Researcher: The target is a nuclear transport factor 2 family protein from Nocardioides, possibly one domain of it: MLDDPHQVVVRALDALAADLADGDVVAAAEHFVAWGSIWGDELREEALGSAEVAAYLTHVVRGPHTLRWDVEQSWACRRASQVWFVADADVVLRPRGTDGPSERRAARVSGVLVADGGRWRFELFAGFQAAVLPPLRLVGVSP

The starting binder is a nanobody, numbered sequentially along its chain rather than by an antibody scheme: DVQLVESGGGLVQPGGSLRLSCAASESILTTSPMAWYRQGPGEQRELVAVIFPSGSLYYADSVKGRFTISRDNAKNMVYLLMSNLRPEDTAVYYCNRSLKGPWGQGTQVTVSS

Predicted structure:
Amino acid sequence: MLDDPHQVVVRALDALAADLADGDVVAAAEHFVAWGSIWGDELREEALGSAEVAAYLTHVVRGPHTLRWDVEQSWACRRASQVWFVADADVVLRPRGTDGPSERRAARVSGVLVADGGRWRFELFAGFQAAVLPPLRLVGVSP
Amino acid sequence: DVQLVESGGGLVQPGGSLRLSCAASESILTTSPMAWYRQGPGEQRELVAVIFPSGSLYYADSVKGRFTISRDNAKNMVYLLMSNLRPEDTAVYYCNRSLKGPWGQGTQVTVSS
């Protein structure tokens, strides 16, 4: 059964967020292909390939909040084994281990999902807003 | 399902070395990332190192430069070579694919003088 491209995006974001909320870096990293990338919402925030993605996600799960994307609207296009998307979402930040109120931030996220190994995995995820930023990396140069 | 059995733990002095082994009951090392976790008393399990199917490696900052993860796909084995051990490395060590799978019994590493 072929899912609607918008549903593919929402499900992929939800699945990633669930693994991050559980603190499961390895499972979260499996939502990315081996050459997958995360691009943060600040210049020079990036993770390229599995090891850097895992390091980035480790910093996310160590942060004081869990996060999820509450998608308001998405524009998605399926091309062969890929789904290209832009989504307007609230990033919902919930304090870990307390009953404090959730914080919501409007954000635009975008990327490419690829069909790989019987599931959809991110090849590119742009606009990721993390509570704890990873170490800065210049494109082609490490600090 | 896949069974994962840890071994190689023990009592060691600070600065010492140990090699942990993880035996998998099935050939999964080329299709799944494999990881070492550790858990101290009353603490949650902490990710220590990952070997991805591609051969890429991840290490937690607390162990980088001291620990080496490796695998032998023919033997279905994953290893963790721990060098320059410190008292804070004391924990039960587990191997697994993620936090969700069944856990083995783990192997105790105790670093004390």

Where does it sit?

Modeller: On a mostly helical surface with small hydrophobic residues and an acidic patch. All structures and binding changes here are computed predictions, not measurements.

In the binder's CDR1, Pro33 rests on target Val26 and Glu30, while framework Leu47 meets target Val25. In CDR2, Phe52 covers target Ala29, Ser50 and Ala54, and Tyr58 lies against target Ala54 and Ala55, hydrogen bonding to target Thr58. In CDR3, Leu99 contacts target Gly23 and Asp24, with a backbone hydrogen bond to the latter, and Lys100 forms salt bridges with target Asp19 and Asp24.

Researcher: Call the best design so far the parent. What's the verdict on Phe52 to Ser with Leu99 to His: tighter, looser or the same?

Modeller: Far looser, by prediction. The mutant has no reliable pose, so its contacts are unknown. Serine probably leaves bare the patch around target Ala29 that the ring covers, though histidine beside target Asp24 may also contribute.

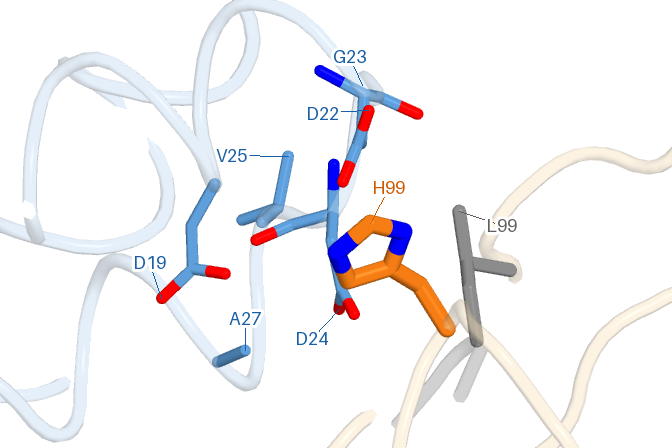
Leu99 to His laid onto the parent's pose near target Gly23 and Asp24, with the old side chain gray, the new one orange and target residues blue. Dashes in these pictures mark polar contacts in a single prediction; the text counts only contacts that most of the models share.

Researcher: What does Phe52 to Tyr with Arg97 to Leu do to affinity?

Modeller: It sharply reduces predicted affinity, leaving no convincing placement. Tyrosine's hydroxyl may fit poorly against target Ala29 and Ala54. Arg97 only grazes target Val26 but could help shape CDR3, so either swap may be responsible.

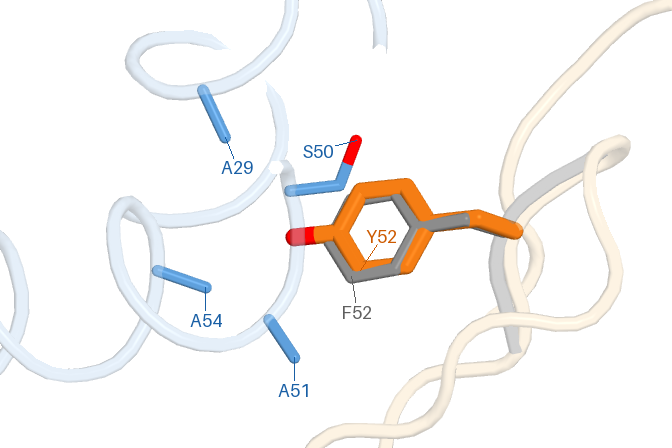
Phe52 to Tyr laid onto the parent's pose near target Ala29, Ser50 and Ala54.

Researcher: Tell me whether Pro33 to Asp with Leu99 to Lys gains or loses affinity.

Modeller: It loses a great deal in the prediction, and its position is uncertain. Aspartate puts a negative charge where proline meets target Val26 and Glu30, plausibly repelling the glutamate. Lysine looks suited to target Asp24, but any attraction fails to rescue the pair.

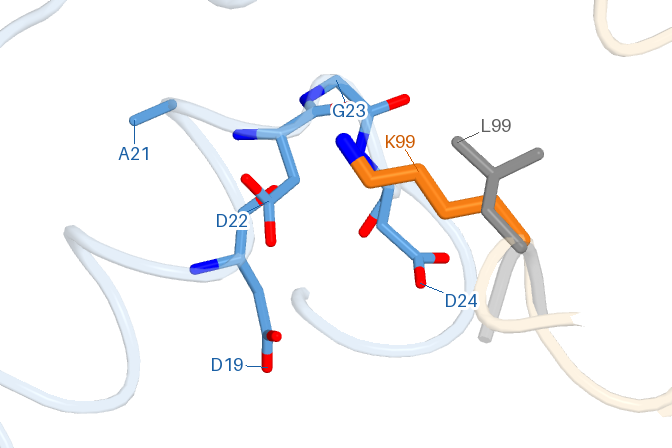
Leu99 to Lys overlaid on the parent's pose near target Asp19, Asp22 and Asp24.

Researcher: If a mutant with Leu57 to Phe, Tyr58 to Ser and Ser98 to Asp were built, would it beat the parent?

Modeller: Probably not; it is expected to fall far short, with no dependable pose. Serine is too small to replace Tyr58 across target Ala54 and Ala55, and Asp98 would add negative charge near target Asp24. Leu57 only brushes target Ala51, so the effect of a ring there is unclear.

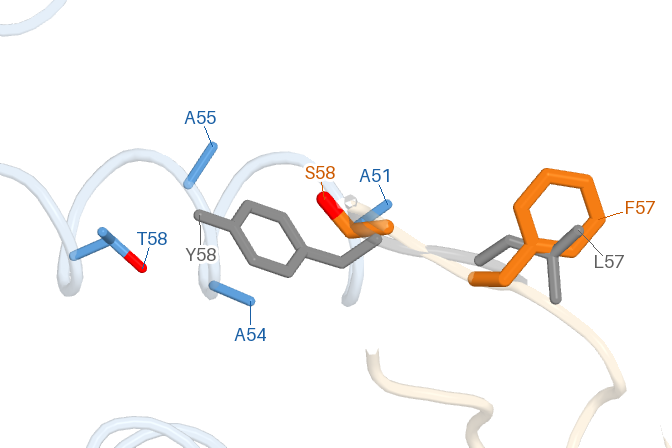
Tyr58 to Ser and Leu57 to Phe on the parent's pose near target Ala51, Ala55 and Thr58.

Researcher: What are Leu57 to Thr, Tyr58 to Lys and Ser98 to Tyr likely to do to binding?

Modeller: Diminish it greatly, according to the model, which cannot place this mutant with confidence. Flexible, charged lysine is probably a poor substitute for a ring lying on alanines. Tyr98 might also crowd target Asp24, Val26 and Ala27, which serine just reaches.

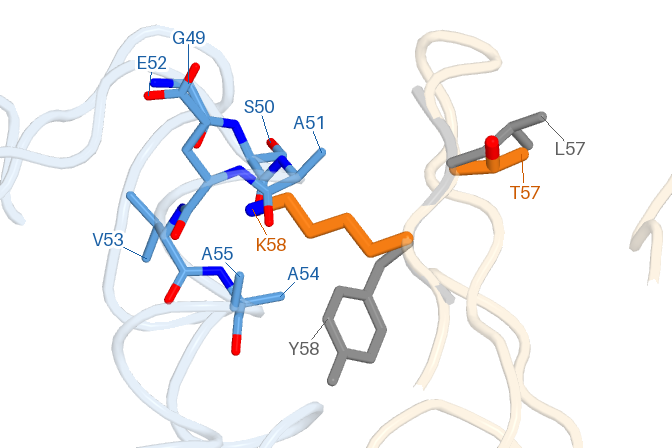
Tyr58 to Lys and Leu57 to Thr on the parent's pose near target Ala51, Ala54 and Ala55.

Researcher: If Met34 to Ile and Leu57 to Ile went in, would the complex be more or less stable?

Modeller: More stable, as modelled, and this mutant becomes the parent. Binder position 34 has no steady target contact before or after, and Ile57 skims target Ala51 as leucine does. Elsewhere, binder Val50 now packs against target Val26. The beta-branched isoleucines may subtly adjust the loops, but their own contacts don't explain the gain.

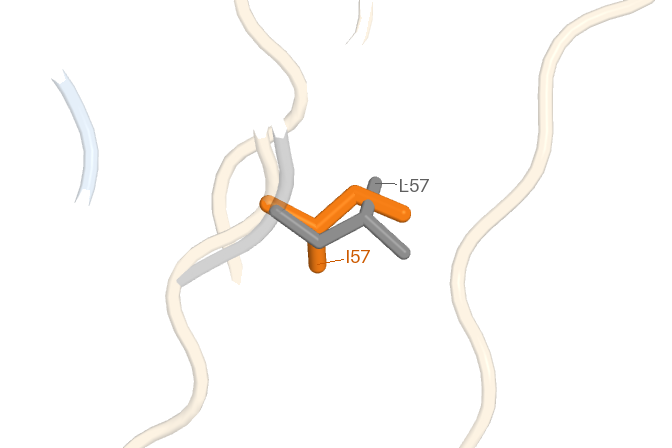
Leu57 to Ile, with no target residue close enough to be drawn.

Researcher: Give a verdict on Tyr58 to Gln with Leu99 to Ala.

Modeller: Much looser in the prediction, without a trustworthy pose. Glutamine can hydrogen bond, but lacks the flat face that Tyr58 presents to target Ala54, Ala55 and Thr58. Alanine also removes most of the side chain beside target Asp24. Lost packing is a plausible cause.

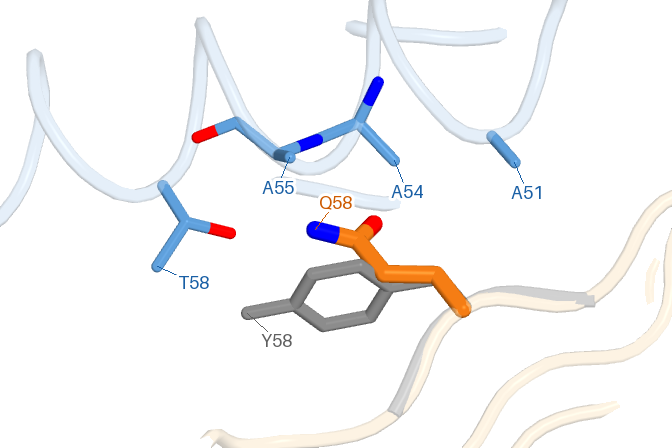
Tyr58 to Gln on the parent's pose near target Ala54, Ala55 and Thr58.

Researcher: What do Pro33 to Leu, Phe52 to Pro and Tyr58 to Glu do to affinity?

Modeller: They reduce computed affinity severely, and no clear arrangement emerges. Both aromatic rings around target Ala54 disappear, proline may distort CDR2, and leucine needs more room beside target Val26 and Glu30. Any of these could account for it.

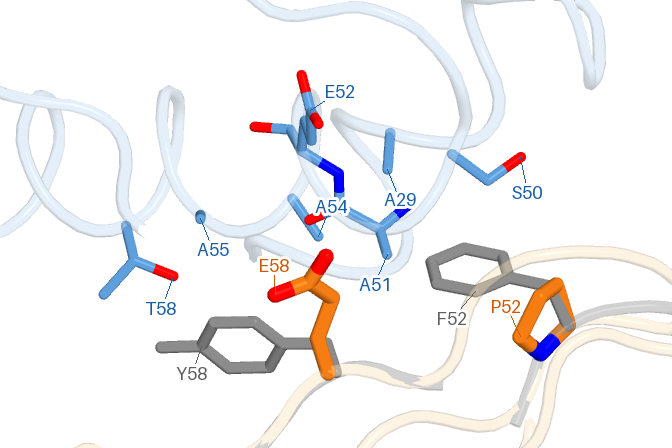
Tyr58 to Glu and Phe52 to Pro on the parent's pose near target Ala29, Ala54 and Thr58.

Researcher: Does a mutant with Val50 to Ile, Ser56 to Ala and Leu99 to Glu gain or lose affinity?

Modeller: It gains predicted affinity, and all three swaps carry forward. Ile50 still meets target Val26, perhaps filling the space better with its extra carbon. Ala56, like serine, is at the fringe of target Ser50 and Ala51. Glu99 keeps the packing and hydrogen bond with target Asp24 despite their like charges; that bond uses the backbone, so it needn't depend on leucine. No swap can be credited alone.

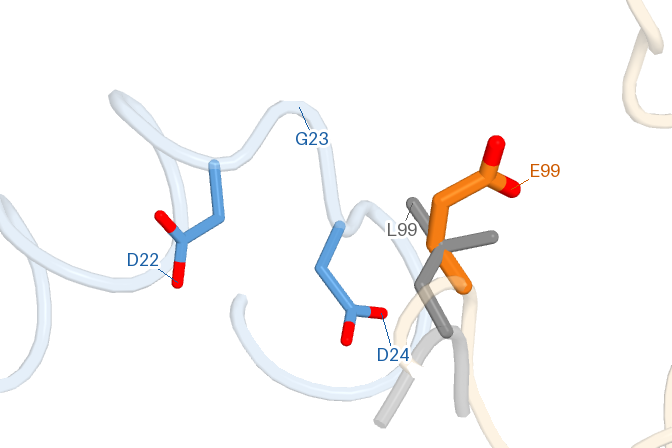
Leu99 to Glu beside target Asp22, Gly23 and Asp24.

Researcher: Would Ser54 to Glu, Ile57 to Thr and Arg97 to Pro together beat the parent?

Modeller: Probably not; predicted binding falls far short. Serine hardly reaches target Ala34, whereas Glu54 packs against it and hydrogen bonds to target Ser50. Thr57 and Pro97 keep only the faint contacts with target Ala51 and Val26, respectively. The contacts don't explain the loss, though proline might bend CDR3 unfavorably.

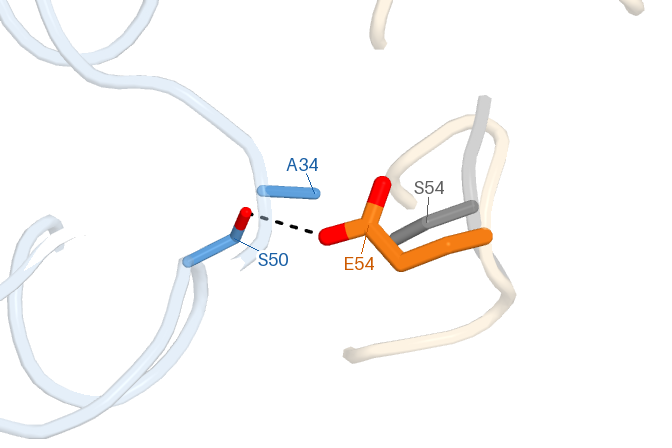
Ser54 to Glu beside target Ala34 and Ser50.

Researcher: What's Pro33 to Ser with Ser54 to Lys likely to do?

Modeller: Likely diminish binding, the model says. Ser33 trades proline's packing on target Val26 and Glu30 for a hydrogen bond to that glutamate, while Lys54 makes fuller contact with target Ala34. The new contacts apparently don't repay the lost nonpolar fit, or lysine has a cost of its own.

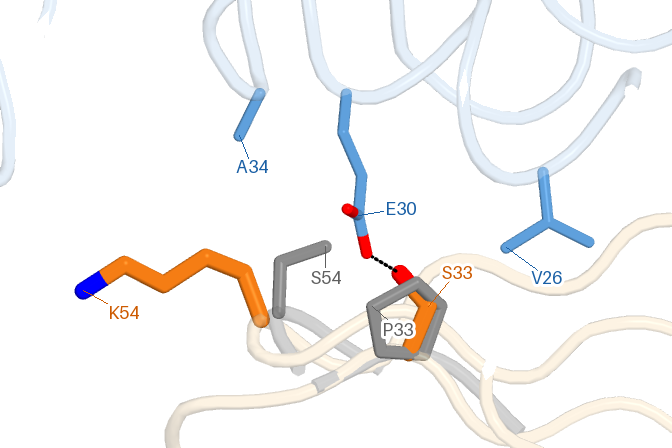
Pro33 to Ser and Ser54 to Lys beside target Val26, Glu30 and Ala34.

Researcher: With Glu99 to Ile and Lys100 to Ser, would the complex be more or less stable?

Modeller: Far less stable, by prediction, with no credible pose. The parent's Lys100 forms salt bridges with target Asp19, Asp22 and Asp24, which short, neutral serine cannot make. That seems the likelier cause, although replacing Glu99 against target Asp24 may matter too.

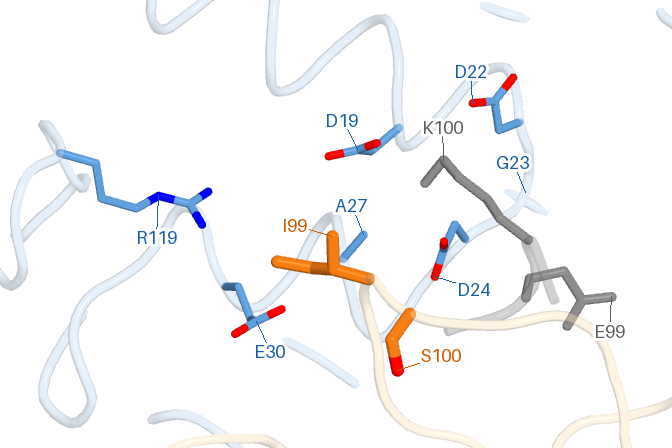
Glu99 to Ile and Lys100 to Ser on the parent's pose near target Asp19, Asp22 and Asp24.

Researcher: Tyr58 to Phe with Lys100 to Met: tighter, looser or the same?

Modeller: Far looser, as computed, and the placement is unreliable. Both swaps roughly preserve shape, but phenylalanine lacks the hydroxyl for bonding to target Thr58, and methionine lacks the charge for the target's aspartates. Shape alone seems insufficient at one or both positions.

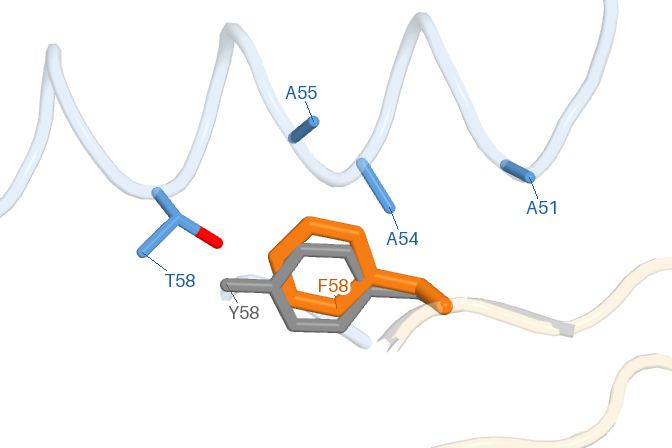
Tyr58 to Phe on the parent's pose near target Ala54, Ala55 and Thr58.

Researcher: What does Tyr58 to Asn with Lys100 to Ser do to affinity?

Modeller: It reduces expected affinity steeply, again leaving the pose unresolved. These small polar residues probably neither cover target Ala54 and Ala55 nor replace the salt bridges, weakening two separate parts of the interface.

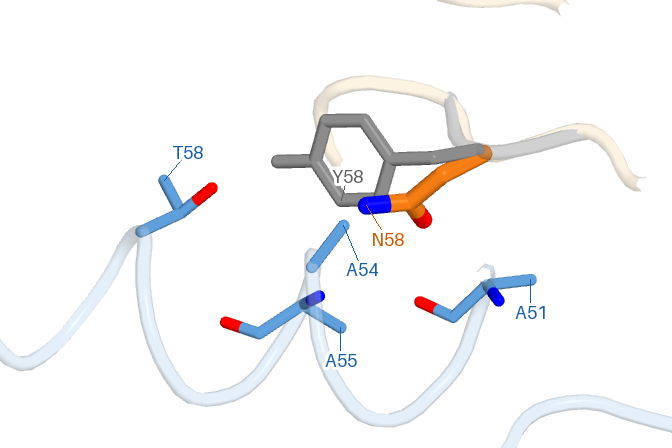
Tyr58 to Asn on the parent's pose near target Ala54, Ala55 and Thr58.

Researcher: Tell me whether Ser54 to Asp with Gly101 to His gains or loses affinity.

Modeller: It gains a great deal of predicted affinity and becomes the parent. Asp54 settles against target Ala34, which serine only grazes. His101, like glycine, has no steady target contact, yet nearby binder Ser98 now packs against target Val26 and Ala27. Replacing flexible glycine may reposition CDR3, though neither swap is isolated. The gain comes even though Lys100 loses its bridge to target Asp24 and Glu99's negative charge now lies near that aspartate.

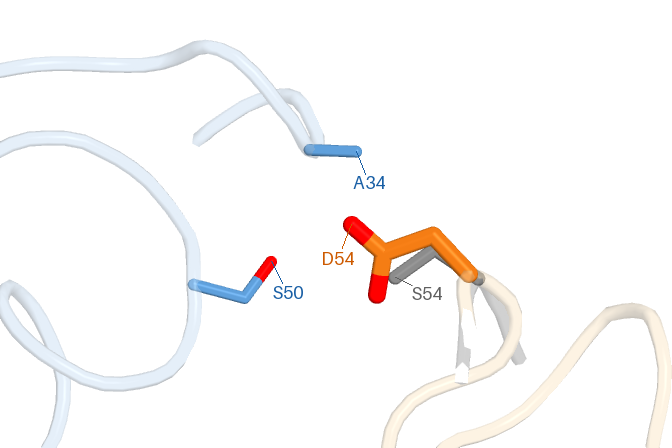
Ser54 to Asp beside target Ala34 and Ser50.

Researcher: Assuming Phe52 to Trp with Asp54 to Ser were built, would it beat the parent?

Modeller: Probably not; they are predicted to be about even, so the parent stays. Trp52 keeps target Ser50 and Ala54 but exchanges target Ala29 for Ala51. Ser54 draws back from target Ala34, and Tyr58 loses its packing against target Thr58. This hints that His101 matters more than Asp54, unless tryptophan compensates.

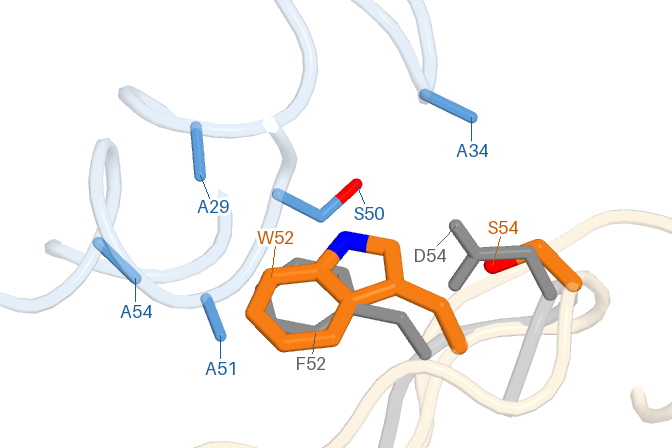
Phe52 to Trp and Asp54 to Ser beside target Ala29, Ala34, Ser50 and Ala54.

Researcher: What are Asp54 to Ser, Tyr58 to Ile and Glu99 to Ile likely to do?

Modeller: Greatly diminish modelled binding. Ile58 keeps target Ala55 but loses target Ala54 and Thr58. Ser54 gives up target Ala34 and just brushes target Ser50, while Ile99 retains the backbone bond and packing with target Asp24. Since the previous mutant tolerates Ser54, the missing ring is the leading suspect.

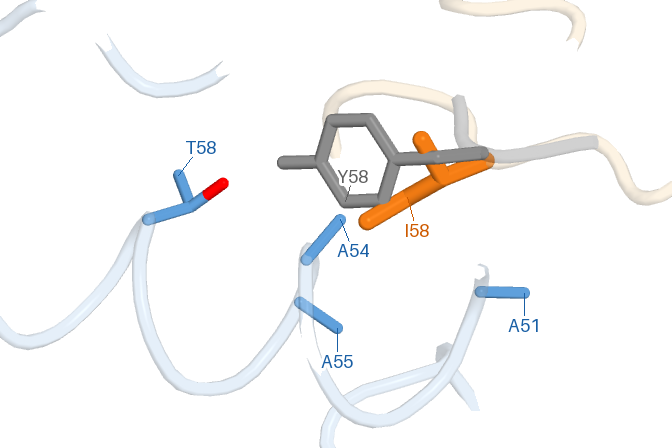
Tyr58 to Ile beside target Ala54, Ala55 and Thr58.

Researcher: Which design is best overall?

Modeller: The one combining Met34 to Ile, Val50 to Ile, Ser54 to Asp, Ser56 to Ala, Leu57 to Ile, Leu99 to Glu and Gly101 to His. It has a confidently modelled interface and is predicted to bind far better than the start: DVQLVESGGGLVQPGGSLRLSCAASESILTTSPIAWYRQGPGEQRELVAIIFPDGAIYYADSVKGRFTISRDNAKNMVYLLMSNLRPEDTAVYYCNRSEKHPWGQGTQVTVSS

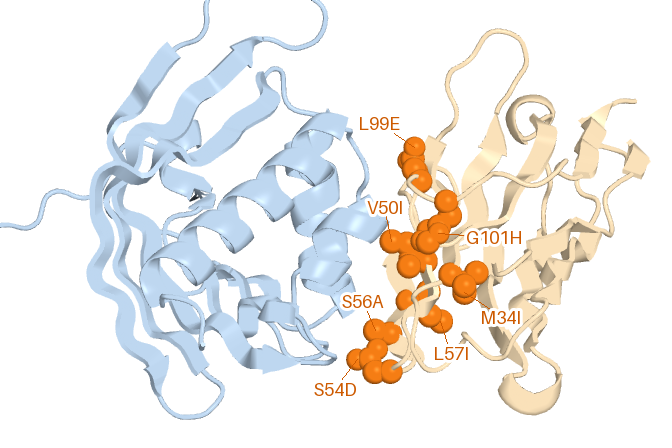
The final complex, with the target pale blue, the binder pale orange and side chains that differ from the start as orange spheres.

Researcher: What does this target want from a binder?

Modeller: The predictions favor aromatic rings over its alanine-rich surface: Tyr58, and Phe52 or possibly tryptophan there. They favor compact Pro33 and aliphatic Leu47 and Ile50 around target Val25 and Val26, with positive Lys100 reaching target Asp19. Binder position 99 bonds to target Asp24 through its backbone and accommodates leucine or glutamate, while small Ser98 fits against target Val26 and Ala27.

The gains come from combinations around these anchors, including Ile34 and His101, which lack steady target contact. The predictions argue against replacing Pro33 or Tyr58, removing the aromatic ring at binder position 52, or neutralizing Lys100, although every mutant carries several swaps, so each position's role remains an inference.